Scientist: The target is a vertebrate TOG domain-containing protein.

Target sequence: MSVVPFQVVRAAEEAASTLASSIHPEQCIKVLCPIIQTADYPINLAAIKMQTKVVERITKESLLQLLVDIIPGLLQGYDNTESSVRKASVFCLVAIYSVIGEDLKPHLAQLTGSKVCIVLPAVACTWAASSS

Starting minibinder sequence: PDFDDMSEEELLEFFIRMMAEIRAIYREMRRSGREELSDEIRERLLRYYRRFFGDDDLSDEEALEELMDFFFGQ

The two are predicted to dock like this:
């Protein structure tokens, strides 16, 4: 078991901000989504934070088309054992909502159907108990 | 709204909408040169953060830092 220093996480966040401003945002999403789905903490956390910054640079129409690529990683993050990853995943959803609005709503059902404990213990325990 | 009566999906949906609205307001405040959060707004943000995330590992200052990074980090 290793603990990643705060400075490493902060440096990754700064690099992500620079990357997000320097290439096409749709291409950035296509790179980030596999990383979010496959990388371990804290790389997945940094990738989710990068994605959050990038989605606001994407048009509504493009982001709607990219949701198929984005949602699987956010499902994993929403259910992650690390509280910071769960929080970052929700913040990313907030950024997506800022772009696409209520079109996000159908995808929220996928997240809340998860069996892993969620940050809100009373609500998460209810949902975990209700799934098969 | 009464959070105790909401399903998880309703809570998530409400939280996402609320945070997006707050973020839009604070970005407008930043453009106008207002940088300080009132104590009332800080208390409300922390209450929602704690109710929604339930993470006791972060101090109130650390939780606010996360929120401010999200609201002002772009």

Colleague: Every structure and binding outcome here is predicted from models of the complex, not measured.

Scientist: The first step is E9Q/L45M. In the binder's first helix, E9 rests against the target's A109 and T112, while L45, in the second helix, has no lasting contact with the target. Hypothetically, would the pair make binding worse or better?

Colleague: Better, by prediction, so this becomes the parent, the design that further mutations build on. Q9 hydrogen-bonds to the backbone of target K105 and lies against L108 and A109. M45 makes no contact, and binder M19 loses target F91. Glutamine's amide can donate a hydrogen bond where glutamate cannot, which may help, but the two mutations can't be judged separately.

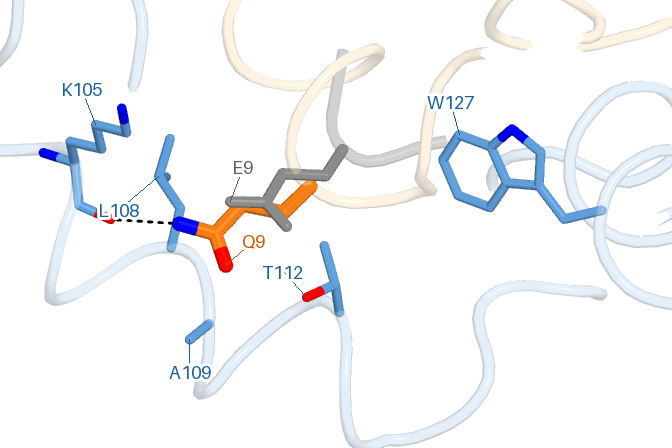
E9Q near target K105, L108, A109 and T112, with the old side chain gray, the new one orange and target residues blue. Here and below, any dashes link polar atoms that lie close in one sampled model; the description keeps to bonds found in a majority of the models.

Scientist: Next is I41L/F70I. Binder I41, in the second helix, doesn't engage the target, while F70, in the third, touches the target's T52, F91 and V94. Tell me plainly whether this helps or harms.

Colleague: It's predicted to help, and both mutations carry forward. L41 stays off the target and I70 touches only F91. Binder F15 gains F91, while Q9 loses L108. A smaller side chain at 70 may let its neighbors settle around that ring, though I41L could contribute too.

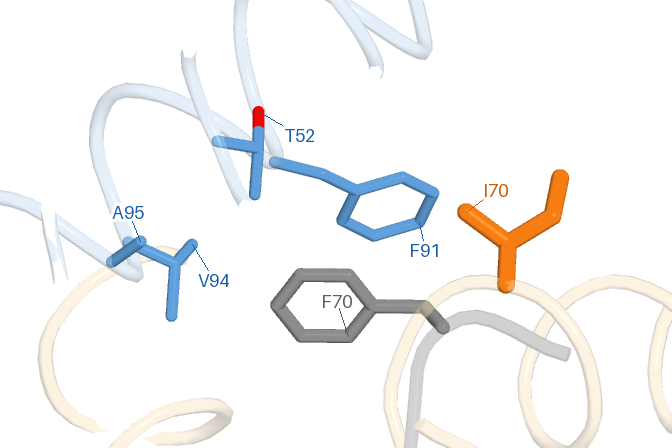
F70I beside target T52, F91, V94 and A95.

Scientist: Binder Q74, at the chain's end, only grazes the target's K53. I'm worried Q74Y might wreck binding. Should I be?

Colleague: No, it seems to leave predicted binding about the same, and the parent stays. Y74 finds no stable partner, though binder M19 regains target F91. This end is probably too peripheral for an aromatic ring to add much.

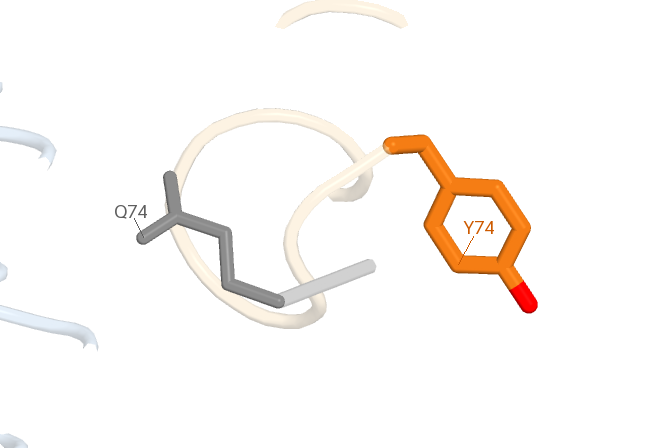
Q74Y, with the old binder overlaid on the new pose and no target residue close enough to draw.

Scientist: In the parent's first helix, E8 hydrogen-bonds to target Y78 and leans on T112. Would you expect E8A to help the binder engage the target?

Colleague: No, it should hinder engagement severely, so it's dropped. The prediction no longer settles on a reliable bound arrangement, leaving no new contacts to describe. Alanine has neither the reach nor the carboxylate to meet the tyrosine's hydroxyl, which may explain the loss.

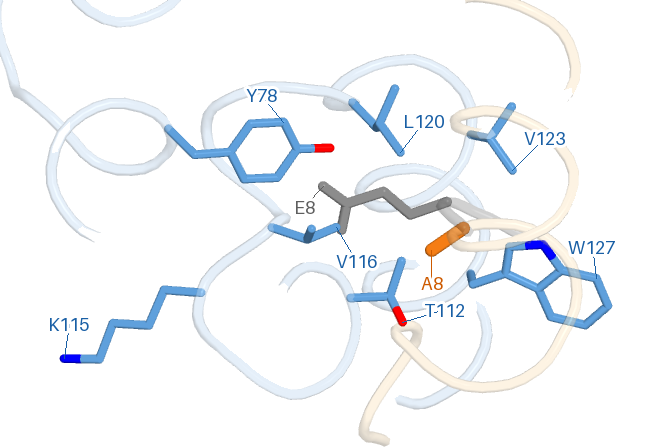
E8A with target Y78, T112 and K115 among the surrounding residues.

Scientist: Hypothetically, would E8M, replacing that same partner of Y78 and T112, make binding worse or better?

Colleague: Far worse in the prediction, again without a trustworthy pose, so E8 stays. Methionine roughly matches glutamate's length but is uncharged and a poor hydrogen-bond acceptor. I infer that reach alone isn't enough here.

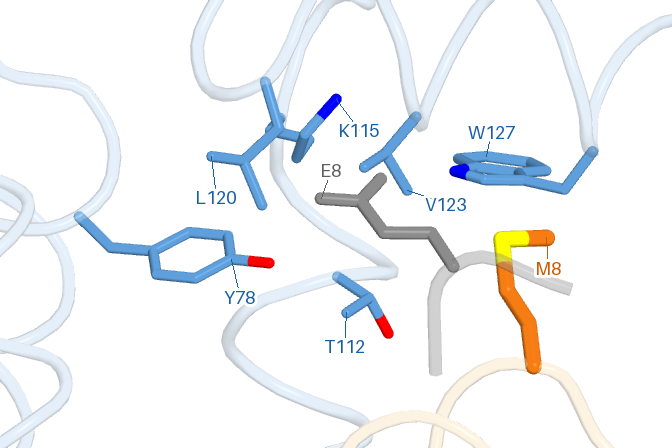
E8M overlaid on the parent's pose, near target Y78, T112 and K115.

Scientist: Binder F52, in the second helix, sits against the target's V90 and L120. Does F52P help or harm?

Colleague: It's predicted to harm binding greatly, and isn't kept. The model can't place this variant with any certainty. Proline removes a large hydrophobic ring and also lacks the backbone NH that a helix uses for hydrogen bonding, so lost packing, a distorted helix or both could be responsible.

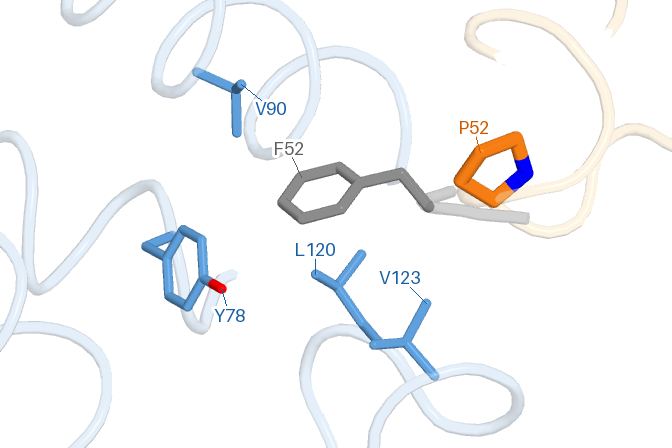
F52P overlaid on the parent's pose, near target Y78, V90, L120 and V123.

Scientist: Now L11R/E43R. Binder L11, in the first helix, touches target V123, and E43, in the second, has no regular partner on the target. Should I worry about binding?

Colleague: No, the pair should enhance it, and gives us a new parent. Neither arginine holds a contact with the target. Elsewhere, binder L12 gains target V90, binder D69 forms a salt bridge with target K49, and binder F52 loses L120. Making this acidic binder less negative might help, but the contacts don't show which mutation matters.

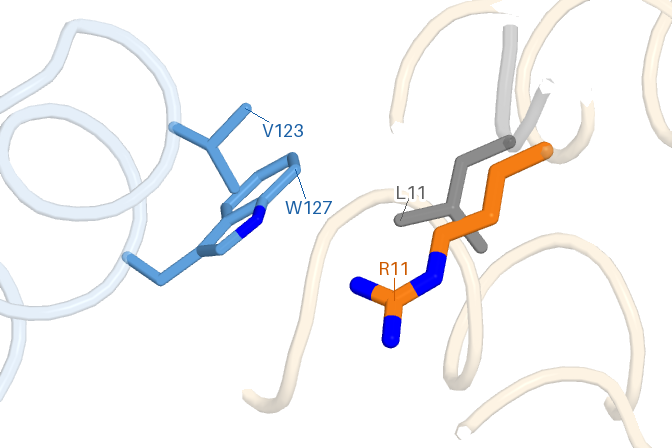
L11R near target V123 and W127.

Scientist: In this parent, Q9 touches target A109 and T112, and F53, in the second helix, meets target K87, V90 and F91. Would you expect Q9R/F53W to help engagement?

Colleague: No, it should hinder it, and the parent stands. R9 lies against L108 and A109, while W53 keeps K87 and V90 but misses F91. Binder E8, L12 and F52 also lose T112, L108 and V90, respectively. The bulkier tryptophan may nudge the helices out of place, though this step can't separate it from the arginine.

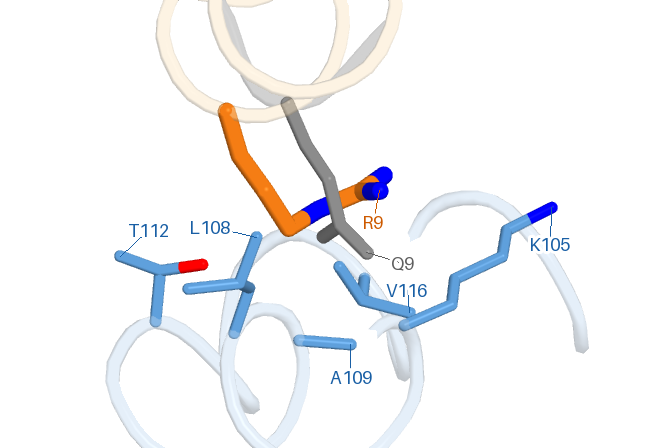
Q9R near target K105, L108, A109 and T112.

Scientist: Binder F52 now touches just V90 on the target. Would F52E make binding worse or better?

Colleague: Far worse, the model predicts, so F52 stays. E52 has no lasting hold on the target. Binder Y49 gains F91, but E8 loses T112, L12 loses L108 and R23 loses A95. A carboxylate is a poor match for valine's nonpolar surface. Since proline also fares badly, the hydrophobic ring itself probably matters.

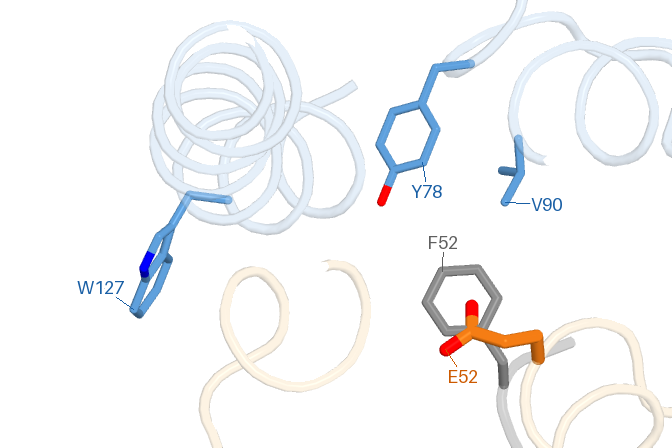
F52E near target Y78, V90 and W127.

Scientist: Binder I70 contacts only the target's F91. Tell me plainly whether I70L helps or harms.

Colleague: It helps in the prediction and joins the parent. L70 reaches K87 and A88 as well as F91. Binder Y49 gains F91, while R23 loses A95 and F71 loses V94. Leucine is the same size as isoleucine but branches farther from the backbone, which likely suits both the helix and this patch of the target.

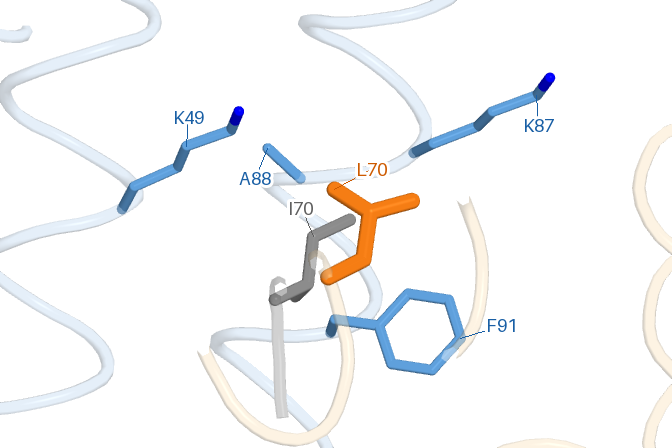
I70L beside target K49, K87, A88 and F91.

Scientist: Binder F3 is in the loop before the first helix, with no persistent target contact. Might F3Y wreck binding?

Colleague: No, it's predicted to enhance binding, and it carries forward. Y3 doesn't engage the target either, so the contacts don't explain the gain. Any effect of the added hydroxyl is presumably indirect.

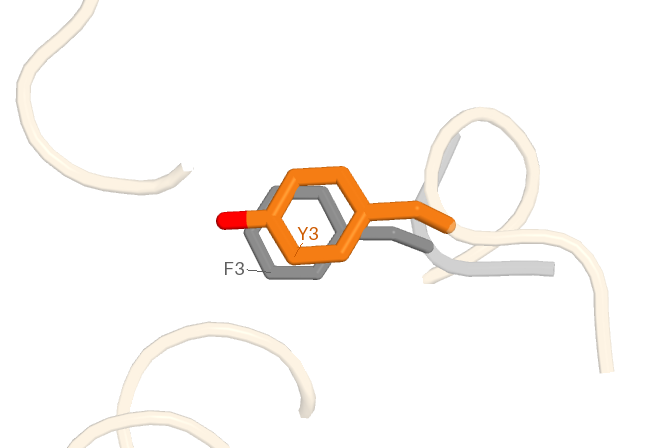
F3Y, with no target residue close enough to draw.

Scientist: Binder Q9 now lies along the target's L108, A109 and T112, and hydrogen-bonds to T112. Would you expect Q9R alone to help?

Colleague: No, predicted engagement seems about the same, so Q9 remains. R9 touches only A109, which suggests that glutamine's hydrogen bond is dispensable. It also points toward F53W as the trouble in the earlier pair, although the parent has changed since then.

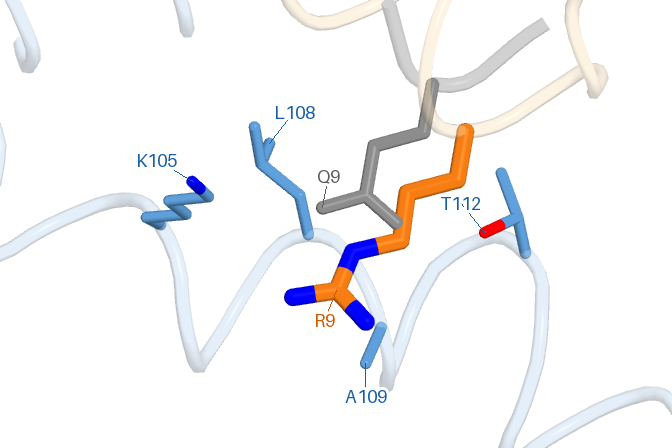
Q9R beside target K105, L108, A109 and T112.

Scientist: Binder E8 currently touches target Y78 and T112, with a hydrogen bond to Y78 and a salt bridge to K115. Hypothetically, is E8F worse or better?

Colleague: Worse, by prediction, and it isn't adopted. F8 still touches Y78 and T112 but can make neither polar interaction. Binder L12 loses Y78 and V90, although the backbone of binder G73 gains a hydrogen bond to target K53. Alanine, methionine and phenylalanine all fall short, so glutamate's polar tip seems to be what this site favors.

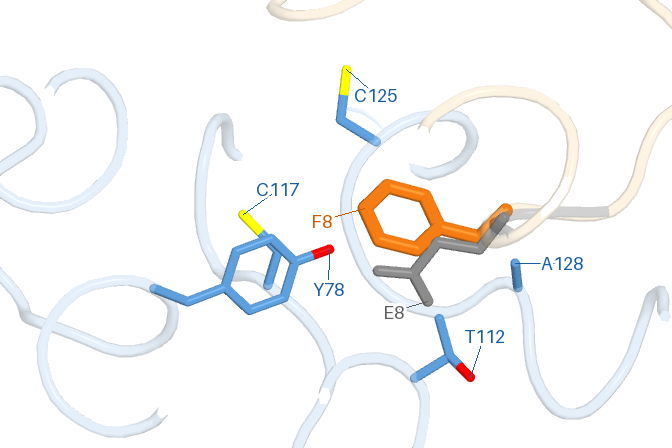
E8F near target Y78 and T112, with the old binder overlaid on the new pose.

Scientist: Next is R17Q/L70F. Binder R17, in the first helix, rests on target Y97 and forms a salt bridge with E102, close to the like-charged K105. L70 touches target K87, A88 and F91. Does the pair help or harm?

Colleague: It's predicted to harm, so neither mutation is kept. Q17 retains Y97 and avoids the repulsion from K105, but gives up the salt bridge. F70 keeps leucine's partners and adds K49. The missing charge pair is a plausible cause, as is a poorer fit for the ring, and I can't tell them apart here.

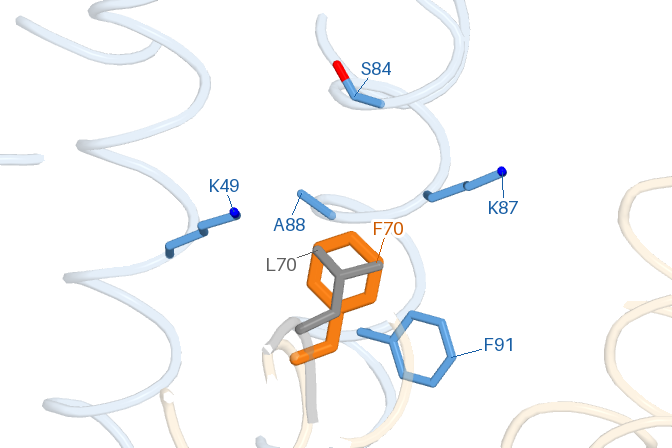
L70F beside target K49, K87, A88 and F91.

Scientist: Binder I16, in the first helix, nestles among the target's L93, V94, Y97 and L108. Should I be worried about I16A?

Colleague: Yes, binding is predicted to worsen sharply, and I16 stays. No dependable complex emerges for this variant. Alanine's methyl group probably leaves a hollow where isoleucine fills a hydrophobic pocket.

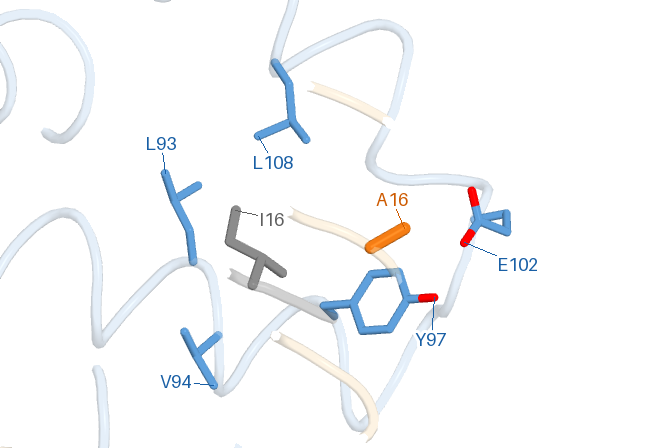
I16A overlaid on the parent's pose, near target L93, V94, Y97 and L108.

Scientist: Binder A63, in the third helix, makes no sustained contact with the target. Would you expect A63I to help engagement?

Colleague: Yes, it should help, and it's kept. I63 also stays clear of the target, so the interface offers no explanation. The larger side chain might improve packing within the binder, but that's conjecture.

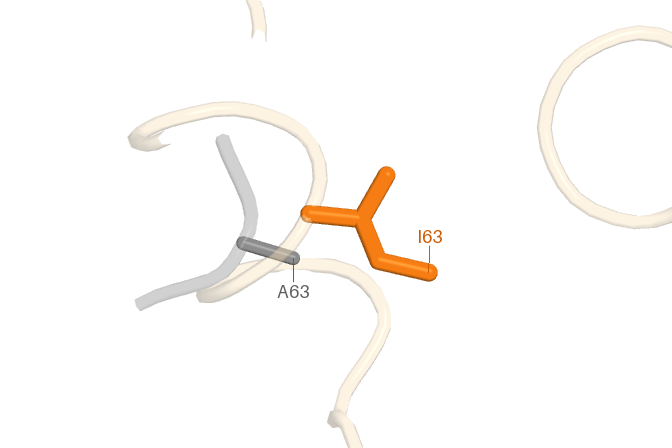
A63I, with no target residue near enough to be drawn.

Scientist: Which design comes out best overall?

Colleague: The one carrying F3Y/E9Q/L11R/I41L/E43R/L45M/A63I/F70L relative to the start. Its predicted binding is far better than the starting design's, and its interface is modeled with confidence.

Final sequence: PDYDDMSEQERLEFFIRMMAEIRAIYREMRRSGREELSDELRRRMLRYYRRFFGDDDLSDEEILEELMDLFFGQ

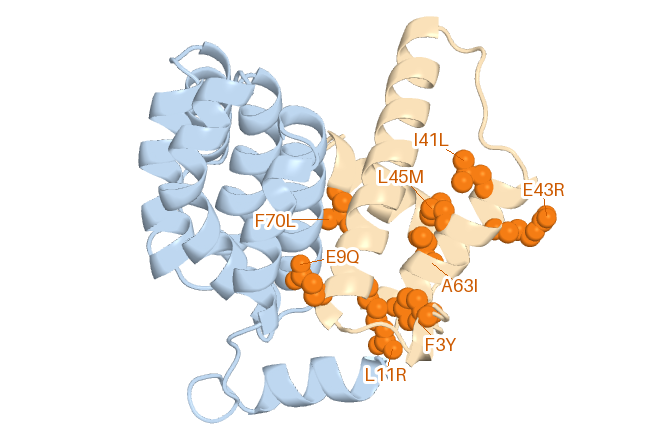
The whole final complex, with the target pale blue, the binder pale orange and the side chains that differ from the start as orange spheres.

Scientist: So what does this target want from a binder?

Colleague: The predictions favor a hydrophobic center against its helices. Binder I16 fills the pocket formed by target L93, V94, Y97 and L108, and F52 covers target V90. Binder F15, M19, F53 and L70 gather around target F91, with leucine preferred over isoleucine at 70.

Around that center, they favor matched polar partners, most clearly glutamate at binder position 8 for target Y78. The final model also pairs binder R17 with target E102, R23 with E56, D55 and E66 with K87, and D69 with K49, though no step isolates those salt bridges. Binder positions 9 and 74 look more tolerant, and mutations away from the interface, at 3 and 63, can improve predicted binding too.

The predictions argue against a nonpolar residue at 8, shrinking I16 to alanine, and proline or glutamate at 52. Less certainly, they disfavor tryptophan at 53 and the R17Q/L70F combination.